Side-chain replacements in a minibinder against a YlxR domain-containing protein

The target was a YlxR domain-containing protein, and the sequence used may represent one domain of it. The site lay where short strands and their adjoining loops met a helix.

Target sequence: MGAQTPDATEAEDDFDLSDVNGRMCIVTRESGSPETLLRFVAAPDGTVVPDLKRALPGRGCWVSPSREAVDKAVAKKLFARALKRDVKADPDLGSVVERLLVAQLIGMMNMARKAGQFITGAAKVEAAVRSGEAIAVFHSQDAAPDGVRKIDQARKAWHLGTGAEAEVPAFHLLTGAELDEQMGQNAFIHACVLAGQAGEGVVKRATLLETYRGTPRVSGAGPKSQ

Starting binder, 89 residues: MKEKIKKVIDLIEKILKTYFSKDMNDKIDDFIKKLRKLADDYDDDDDDFKKESKKVFEEFYNELKKTGNILYLMYKKYAASMFKYVLNQ

Backbone model:
């Protein structure tokens, strides 16, 4: 009655995460925490699957959260070496990860809205920034420059007027099409999040997506540099 | 073995509910219920079980396509791969 390798339970046992250096990027070799790296696993059939919530069983490996790093891991076949088996990595894996990160961000925005921690509308966003309630601002990439400038002025006024160590960050991550496709009538042009577990969750996921896509280098301190 | 199959079905449910939004729960529950019924009604090495299980996975895939939730099909593919792997042992 030998152990029936593999089933889901036995596959979990066979997929010991400790056998892969679980906190070092297989591409850059830089160390990071599980919260700052992307986890990938091999399904039993060898398919490489991103595991954004770190909930999939089996042996995993880690990649720095950049499109370039994921694309390089595919192109250089680094997943096979890291996972110690033959694997099937989709040539478009980098694009798949990006779309999943967008979906994860939008899902968290929906949770923040249900928690009362997500505000939409240019006037309401400006007011929340001026009152110090907003912890981050979001603009559709299609937003008119005048609307963005008004909110930027409010962000600068709050920062200068209070002496806050850093400006309230502003993100320009989602096109109108992406918002329409994934949020429907809840799509926004201007939004902000308030302090709270869900609002902070939005900021964390926005920062991850921004890092993944790569942003122009900005001279300035901190994550709120523009 | 039936017990291994039932453990895999439980894991598949957990994975799908972790990665899909709660508004998909009814569809996930229906899918899982169908798999559990097949596991109760058939032996795990039965060719009819394998055939019927494939149909249930295909039906779920088609439901995901209709909703436009195509981005999460990878997690369904992981689940299908795990189920097939257990079936072929």
């Amino acid at each position: 009655m030998g152990a029936q390798t593999p089933d889901a339970t036995e596959a979990e046992d066979d997929f010991d995460l400790s056998d892969v250096n679980g906190r070092m990027c297989i591409v850059t070799r830089e160390s990071g925490s599980p919260e700052t790296l992307l986890r990938f696993v091999a399904a039993p059939d060898g398919t490489v699957v991103p595991d954004l919530k770190r909930a999939l069983p089996g042996r995993g490996c880690w990649v720095s959260p950049s499109r370039e790093a994921v694309d390089k891991a595919v192109a250089k076949k680094l997943f096979a070496r890291a996972l110690k088996r033959d694997v099937k990595a989709d040539p478009d894996l980098g694009s798949v990860v990006e779309r999943l990160l967008v979906a994860q961000l939008i899902g968290m925005m929906n949770m923040a809205r249900k928690a009362g921690q997500f505000i939409t509308g240019a006037a309401k966003v400006e007011a929340a920034v001026r009152s110090g309630e907003a912890i981050a601002v979001f603009h559709s990439q299609d937003a008119a420059p005048d609307g963005v400038r008004k909110i930027d002025q409010a962000r600068k006024a709050w920062h200068l007027g209070t002496g806050a160590e850093a400006e309230v960050p502003a993100f320009h991550l989602l096109t109108g099409a992406e918002l329409d496709e994934q949020m429907g009538q809840n799509a926004f042009i201007h939004a902000c999040v308030l302090a709270g577990q869900a609002g902070e969750g939005v900021v964390k996921r926005a920062t991850l997506l921004e890092t993944y896509r790569g942003t122009p280098r900005v001279s300035g301190a901190g994550p709120k540099s523009q | 073995m039936k017990e291994k199959i039932k453990k895999v079905i439980d894991l598949i449910e957990k994975i799908l509910k972790t990665y899909f939004s709660k508004d998909m729960n009814d569809k996930i529950d229906d899918f899982i219920k169908k798999l559990r019924k097949l596991a109760d009604d058939y032996d795990d090495d039965d060719d009819d079980f394998k055939k019927e299980s494939k149909k249930v996975f295909e039906e779920f895939y088609n439901e995901l396509k209709k909703t436009g939730n195509i981005l999460y099909l990878m997690y369904k593919k992981y689940a299908a791969s795990m189920f097939k792997y257990v079936l072929n042992q």

Every structure and effect described here came from computational prediction, with no experimental confirmation.

The target's strands presented Val41, Ala43, Val49 and Pro50, its loops Pro44, Asp45 and the stretch from Asp51 to Pro57, and its helix Arg99, Leu100 and Ala103. The starting binder met them with its first and fourth helices. Each mutant was made from, and compared with, the best design so far, called the reference. All replacements were in the binder.

The first replacement was Y75R. In the fourth helix, Tyr75 lay against the target's Val49, Leu56 and Leu100 and hydrogen-bonded to the backbone of Pro50. With Y75R, the binder was predicted to rank far below the reference. It could not be placed reliably, probably because a flexible, charged arginine suited these greasy surroundings poorly.

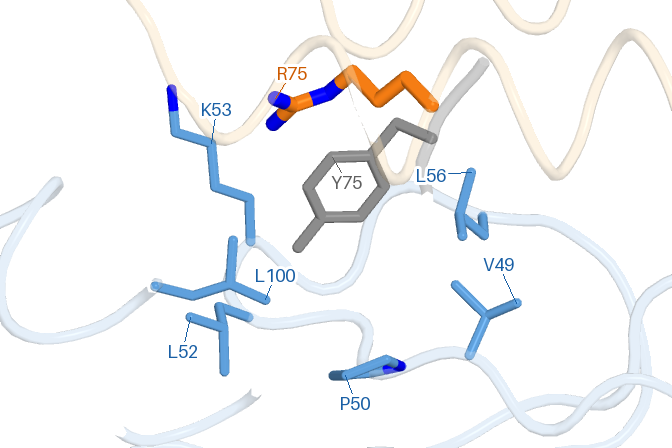
Y75R, with the old side chain in gray, the new one in orange, and target residues including Val49, Pro50, Leu56 and Leu100 in blue. Only one of the repeated predictions is pictured each time, with dashes for its possible hydrogen bonds; the text counts only contacts that most of the models share.

I28T changed a second-helix isoleucine that had no consistent contact with the target. The predicted effect was much stronger binding, and this mutant became the reference. Thr28 also stayed off the target, but binder Thr18 reached Ala55, Ile70 reached Arg99, and Leu71 took over from Tyr72 against Leu100. The smaller, more polar residue may have altered how the binder's helices settled together.

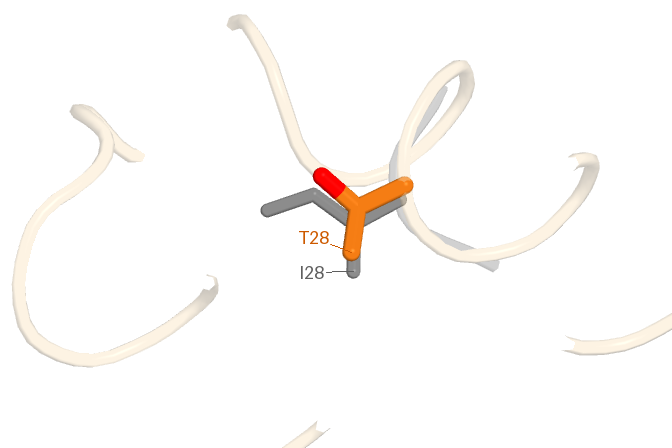
I28T, with no target residue near enough to draw.

K7R and Y85W were made together. Lys7, in the first helix, lay away from the interface, while Tyr85, late in the fourth, rested on target Pro44. Interaction with the target was predicted to be disfavoured. The binder shifted, with Trp85 touching Pro44 and Asp45 and Arg7 making no lasting contact. The two effects could not be separated.

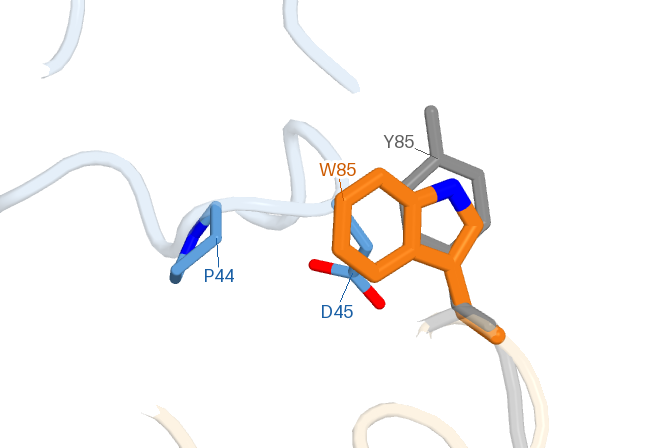
Y85W beside target Pro44 and Asp45, with the old binder superposed on the new pose.

M82L replaced a fourth-helix methionine that also touched target Pro44. It left the binder's predicted hold much looser, and no dependable arrangement emerged. Leucine is similarly hydrophobic but shorter and branched, so the position may have needed methionine's reach and flexibility.

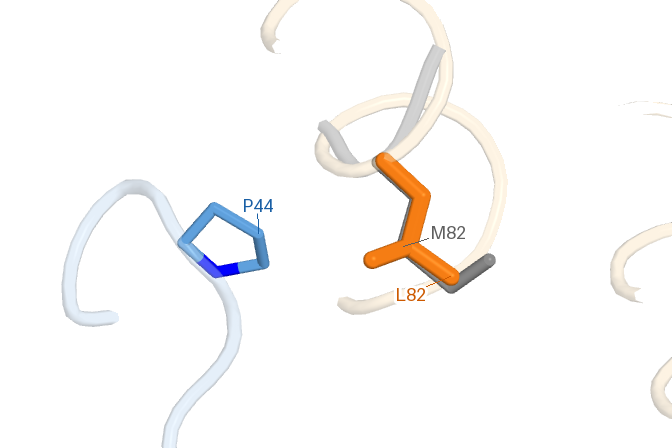
M82L beside target Pro44, superposed on the reference pose.

Q89E changed the binder's last residue, which had no regular partner on the target. The mutant was predicted to rank far below the reference, and its placement was uncertain. Added negative charge may have mattered, but the contacts offered no explanation.

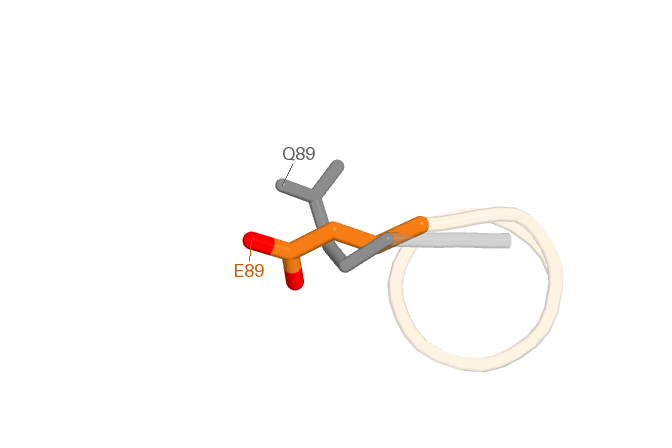
Q89E superposed on the reference pose, with no target residue in drawing range.

M74Q altered a fourth-helix methionine nestled against target Val49, Pro50 and Val96. The expected effect was far weaker binding, with no reliable pose. Glutamine has a similar length, but its amide would probably have lost contact with water while finding few hydrogen-bond partners on this nonpolar patch.

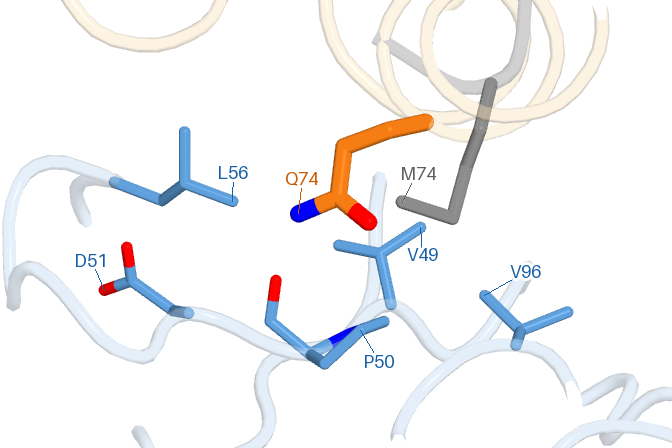
M74Q near target Val49, Pro50 and Val96, superposed on the reference pose.

Y19H concerned the first helix, where Tyr19 hydrogen-bonded to target Asp51 and the backbone of Leu52 and Lys53, and leaned on Lys53 and Leu56. Interaction was predicted to be strongly disfavoured, and the binder found no well-defined position. Histidine can form hydrogen bonds, but it probably could not reach as far as the tyrosine hydroxyl or cover as much of the loop.

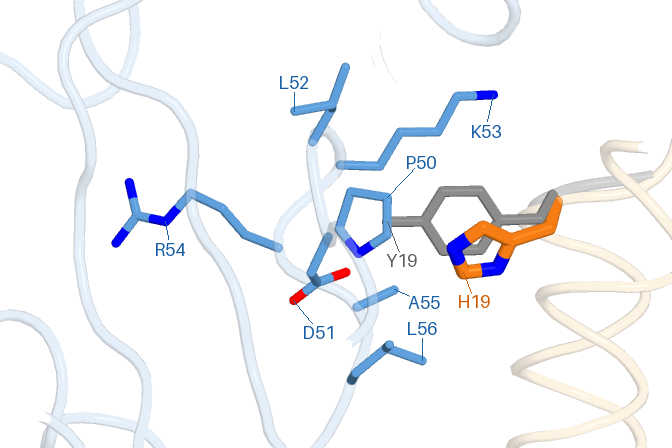
Y19H by the target loop from Pro50 to Leu56, superposed on the reference pose.

Y75W returned to Tyr75, whose steady contact in this reference was the hydrogen bond to the target's Pro50 backbone. The modelled hold became much looser, and the complex was poorly determined. Tryptophan kept an aromatic ring, but its greater bulk and lack of a hydroxyl likely prevented the same fit.

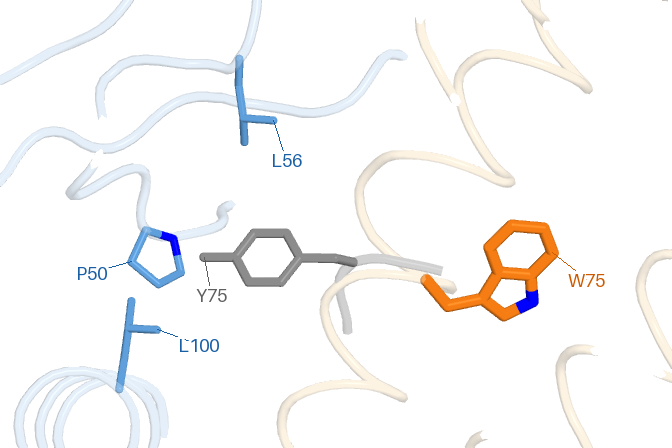
Y75W near target Pro50, Leu56 and Leu100, superposed on the reference pose.

The next mutant combined Y78F with M82L. Tyr78, in the fourth helix, sat among target Val41, Ala43, Val49, Leu56 and Pro57, and Met82 touched Pro44. The binder was predicted to rank far below the reference and had no trustworthy placement. M82L alone had done the same, so this said little about phenylalanine at 78.

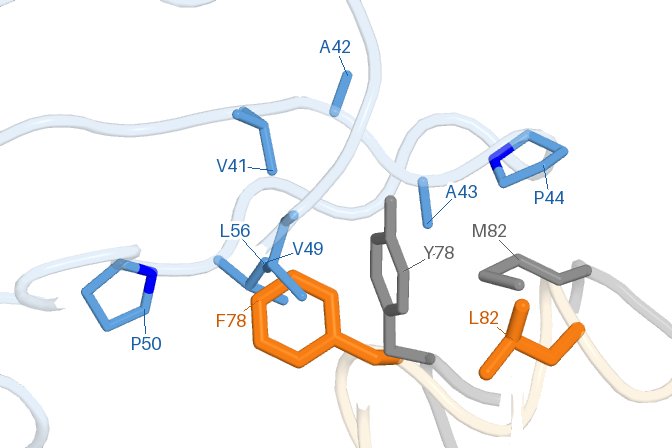
Y78F and M82L near target Val41, Ala43, Pro44, Val49 and Leu56, superposed on the reference pose.

Y78F was then paired with Y61L, which changed a third-helix tyrosine outside the interface. The predicted effect was much weaker binding. The binder moved, carrying Phe78 over to target Thr47, Val49, Pro50 and Val96. Binder Thr18 lost Ala55, and Tyr19 lost Leu56 and its bond to the Lys53 backbone. Leu61 stayed clear of the target. Removing that ring may have disturbed the binder's own packing, though neither replacement was isolated.

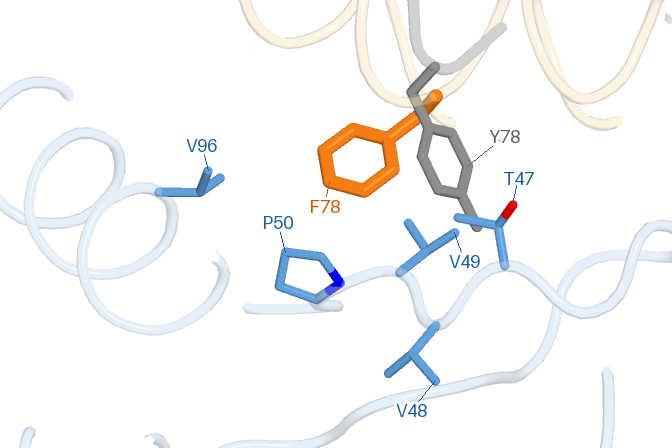
Y78F near target Thr47, Val49, Pro50 and Val96, with the old binder superposed on the new pose.

M74L put a different nonpolar residue in place of the methionine facing target Val49, Pro50 and Val96. Interaction was computed to be heavily disfavoured. In a shifted pose, Leu74 touched only Leu100, and binder Ser81 no longer rested on Asp45. Taken with M74Q, this suggested a need for a side chain both hydrophobic and unbranched.

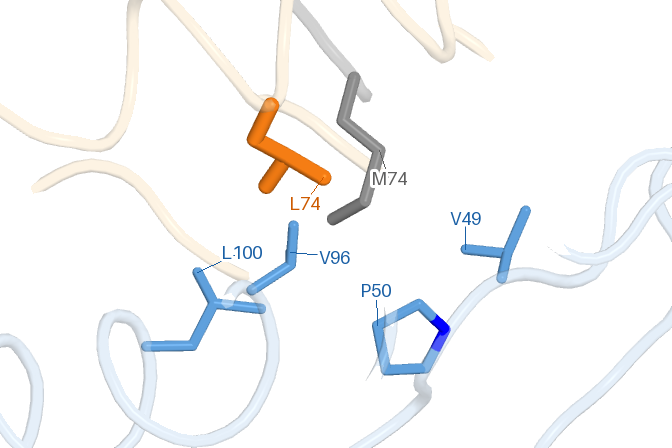
M74L with target Val49, Pro50, Val96 and Leu100.

K22P was combined with Y78F. Lys22, early in the second helix, had no steady target contact, and Tyr78 occupied the pocket between the target's strands and Leu56 and Pro57. The pair left the predicted hold tighter, and both were carried into the new reference. Phe78 kept the tyrosine's nonpolar contacts, binder Tyr75 regained Leu100, and Pro22 had no consistent partner. Proline may have stiffened the start of its helix, and the pocket seemed able to do without a hydroxyl, but neither could be credited alone.

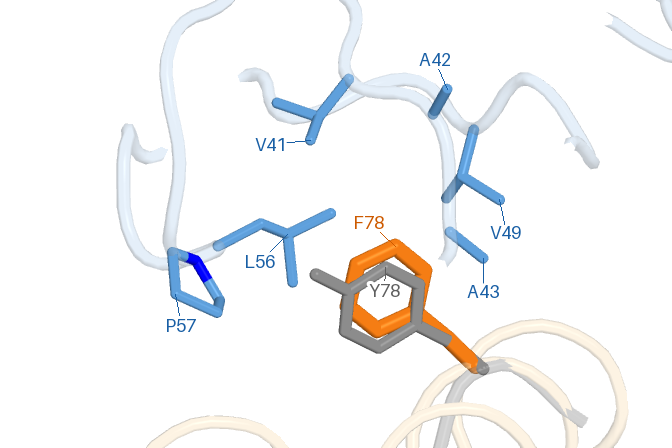
Y78F among target Val41, Ala43, Val49, Leu56 and Pro57.

Y85W was next made by itself, with Tyr85 still resting on target Pro44. This mutant was predicted to rank far below the reference. Trp85 kept the Pro44 contact and binder Leu11 gained one with Pro57, so the contacts did not account for the drop.

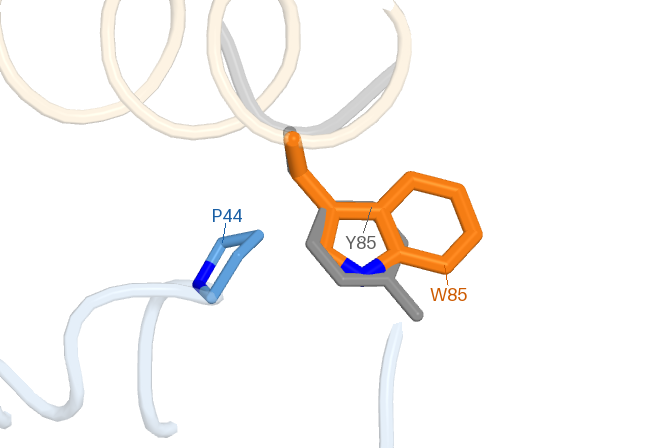
Y85W beside target Pro44.

T18V changed a first-helix threonine that touched target Lys53 and Ala55 and hydrogen-bonded to Lys53 through its own backbone. The expected effect was far weaker binding, and the binder's position became uncertain. Valine has nearly the same shape and could in principle keep a backbone bond, so the threonine hydroxyl may have mattered for local structure or solvation.

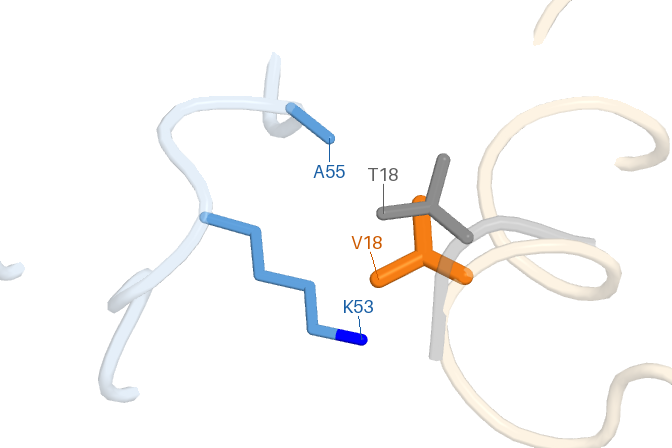
T18V near target Lys53 and Ala55, superposed on the reference pose.

K76N replaced a fourth-helix lysine that did not engage the target. Interaction was predicted to be favoured, and the mutant became the reference. Asn76 did not engage it either. Binder Tyr19, however, exchanged its hydrogen bonds to the Leu52 and Lys53 backbone for bonds to that of Ala55 and Leu56, and took over the Ala55 contact from Thr18. The benefit was presumably indirect, perhaps through this reseating on the loop.

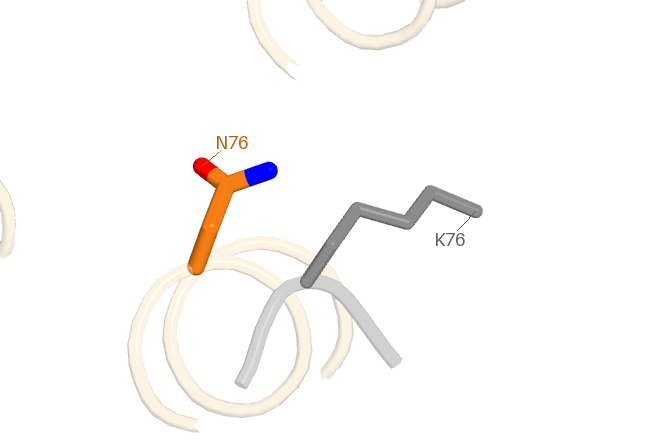
K76N, with no target residue close enough to show.

Y75V shortened Tyr75, which now hydrogen-bonded to the backbone of target Pro50 and Leu52 and lay against Leu56. It left the modelled hold looser. Val75 made no lasting contact, and binder Leu71 lost Gln104. Valine was probably too short, and like arginine and tryptophan it could not present a hydroxyl to the target backbone.

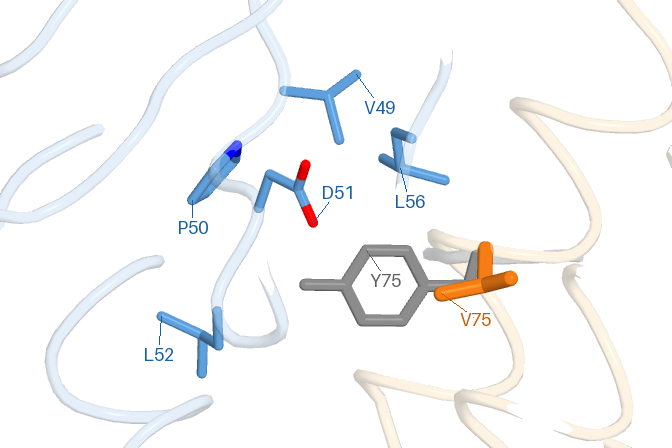
Y75V with target Val49, Pro50, Asp51, Leu52 and Leu56.

Y19E replaced the tyrosine that bonded to target Asp51 and the Ala55 and Leu56 backbone while lying along Lys53, Ala55 and Leu56. The binder was predicted to rank below the reference. The pose shifted, leaving Glu19 only a bond from its backbone to Lys53. Binder Phe20 and Leu71 moved against Lys53 and Thr18 regained Ala55, but the Thr18 bond to Lys53, the Leu71 contact with Gln104 and a salt bridge from binder Asp23 to target Lys114 disappeared. Like histidine, glutamate probably lacked tyrosine's reach and surface, and its charge may also have clashed with Asp51.

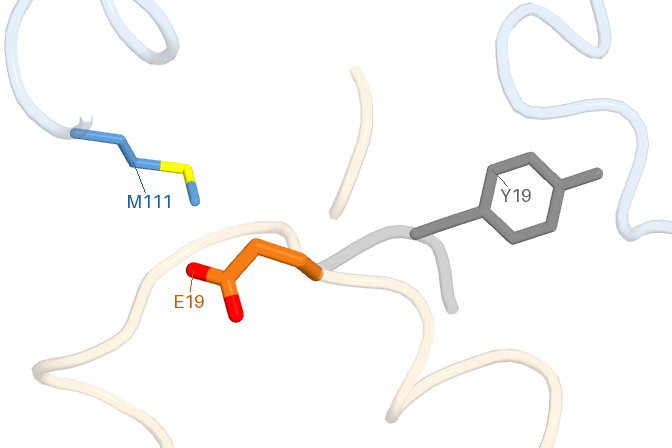
Y19E with target Met111, the old binder superposed on the new pose.

Y85W was made again in this reference, where Tyr85 hydrogen-bonded to target Asp14 and touched Asp14, Phe15 and Pro44. Binding was predicted to be neither stronger nor weaker, and the reference was retained. Trp85 kept only Pro44. Its predicted cost thus depended on the background, for reasons the contacts left unclear.

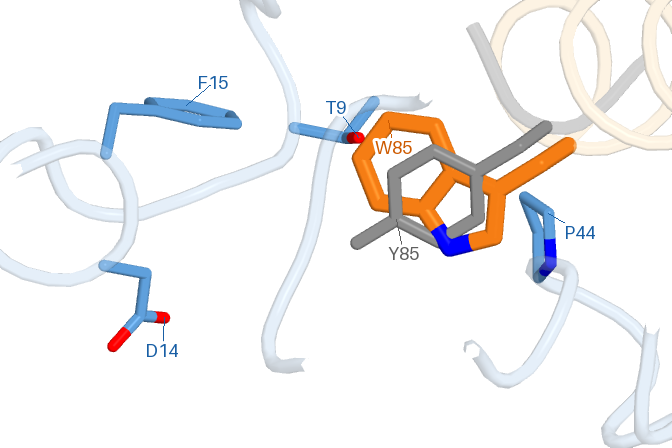
Y85W with target Thr9, Asp14, Phe15 and Pro44.

The best design overall carried K22P, I28T, K76N and Y78F. It was predicted to bind far better than the start, with a confidently modelled interface.

Final binder: MKEKIKKVIDLIEKILKTYFSPDMNDKTDDFIKKLRKLADDYDDDDDDFKKESKKVFEEFYNELKKTGNILYLMYNKFAASMFKYVLNQ

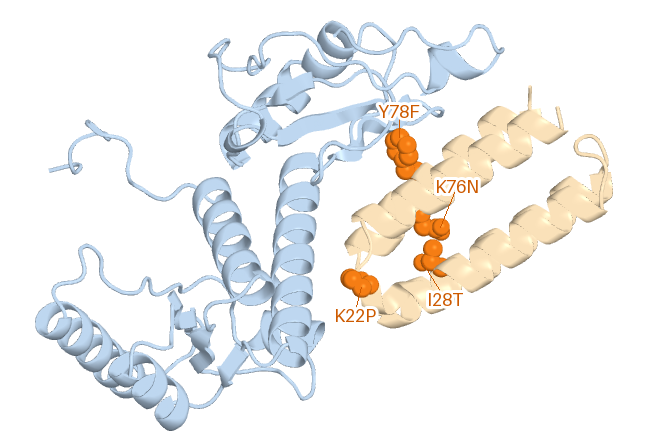
The final complex, with the target in pale blue, the binder in pale orange and side chains differing from the start as orange spheres.

The predictions favoured a binder whose fourth helix covered the target's nonpolar surface: an aromatic ring at 78 among Val41, Ala43, Val49, Leu56 and Pro57, methionine at 74 against Val49, Pro50 and Leu100, and methionine at 82 against Phe15, Pro44 and Pro57. They favoured tyrosines at binder positions 19 and 75, able to bond to Asp51 and the surrounding backbone, and threonine at 18 beside Lys53. At the edges, binder Ile70 and Leu71 met the target helix around Leu100, Pro22 touched Met111, Asp23 paired with Lys114, and Tyr85 met Asp14, Phe15 and Pro44.

The predictions argued against leucine for either methionine, glutamine at 74, valine at 18, glutamate at 89, and every substitute tried for Tyr19 or Tyr75, while tryptophan at 85 never helped. The gains that could be assigned to single replacements, I28T and K76N, lay off the interface, so the predictions favoured preserving the central side chains and varying the residues around them.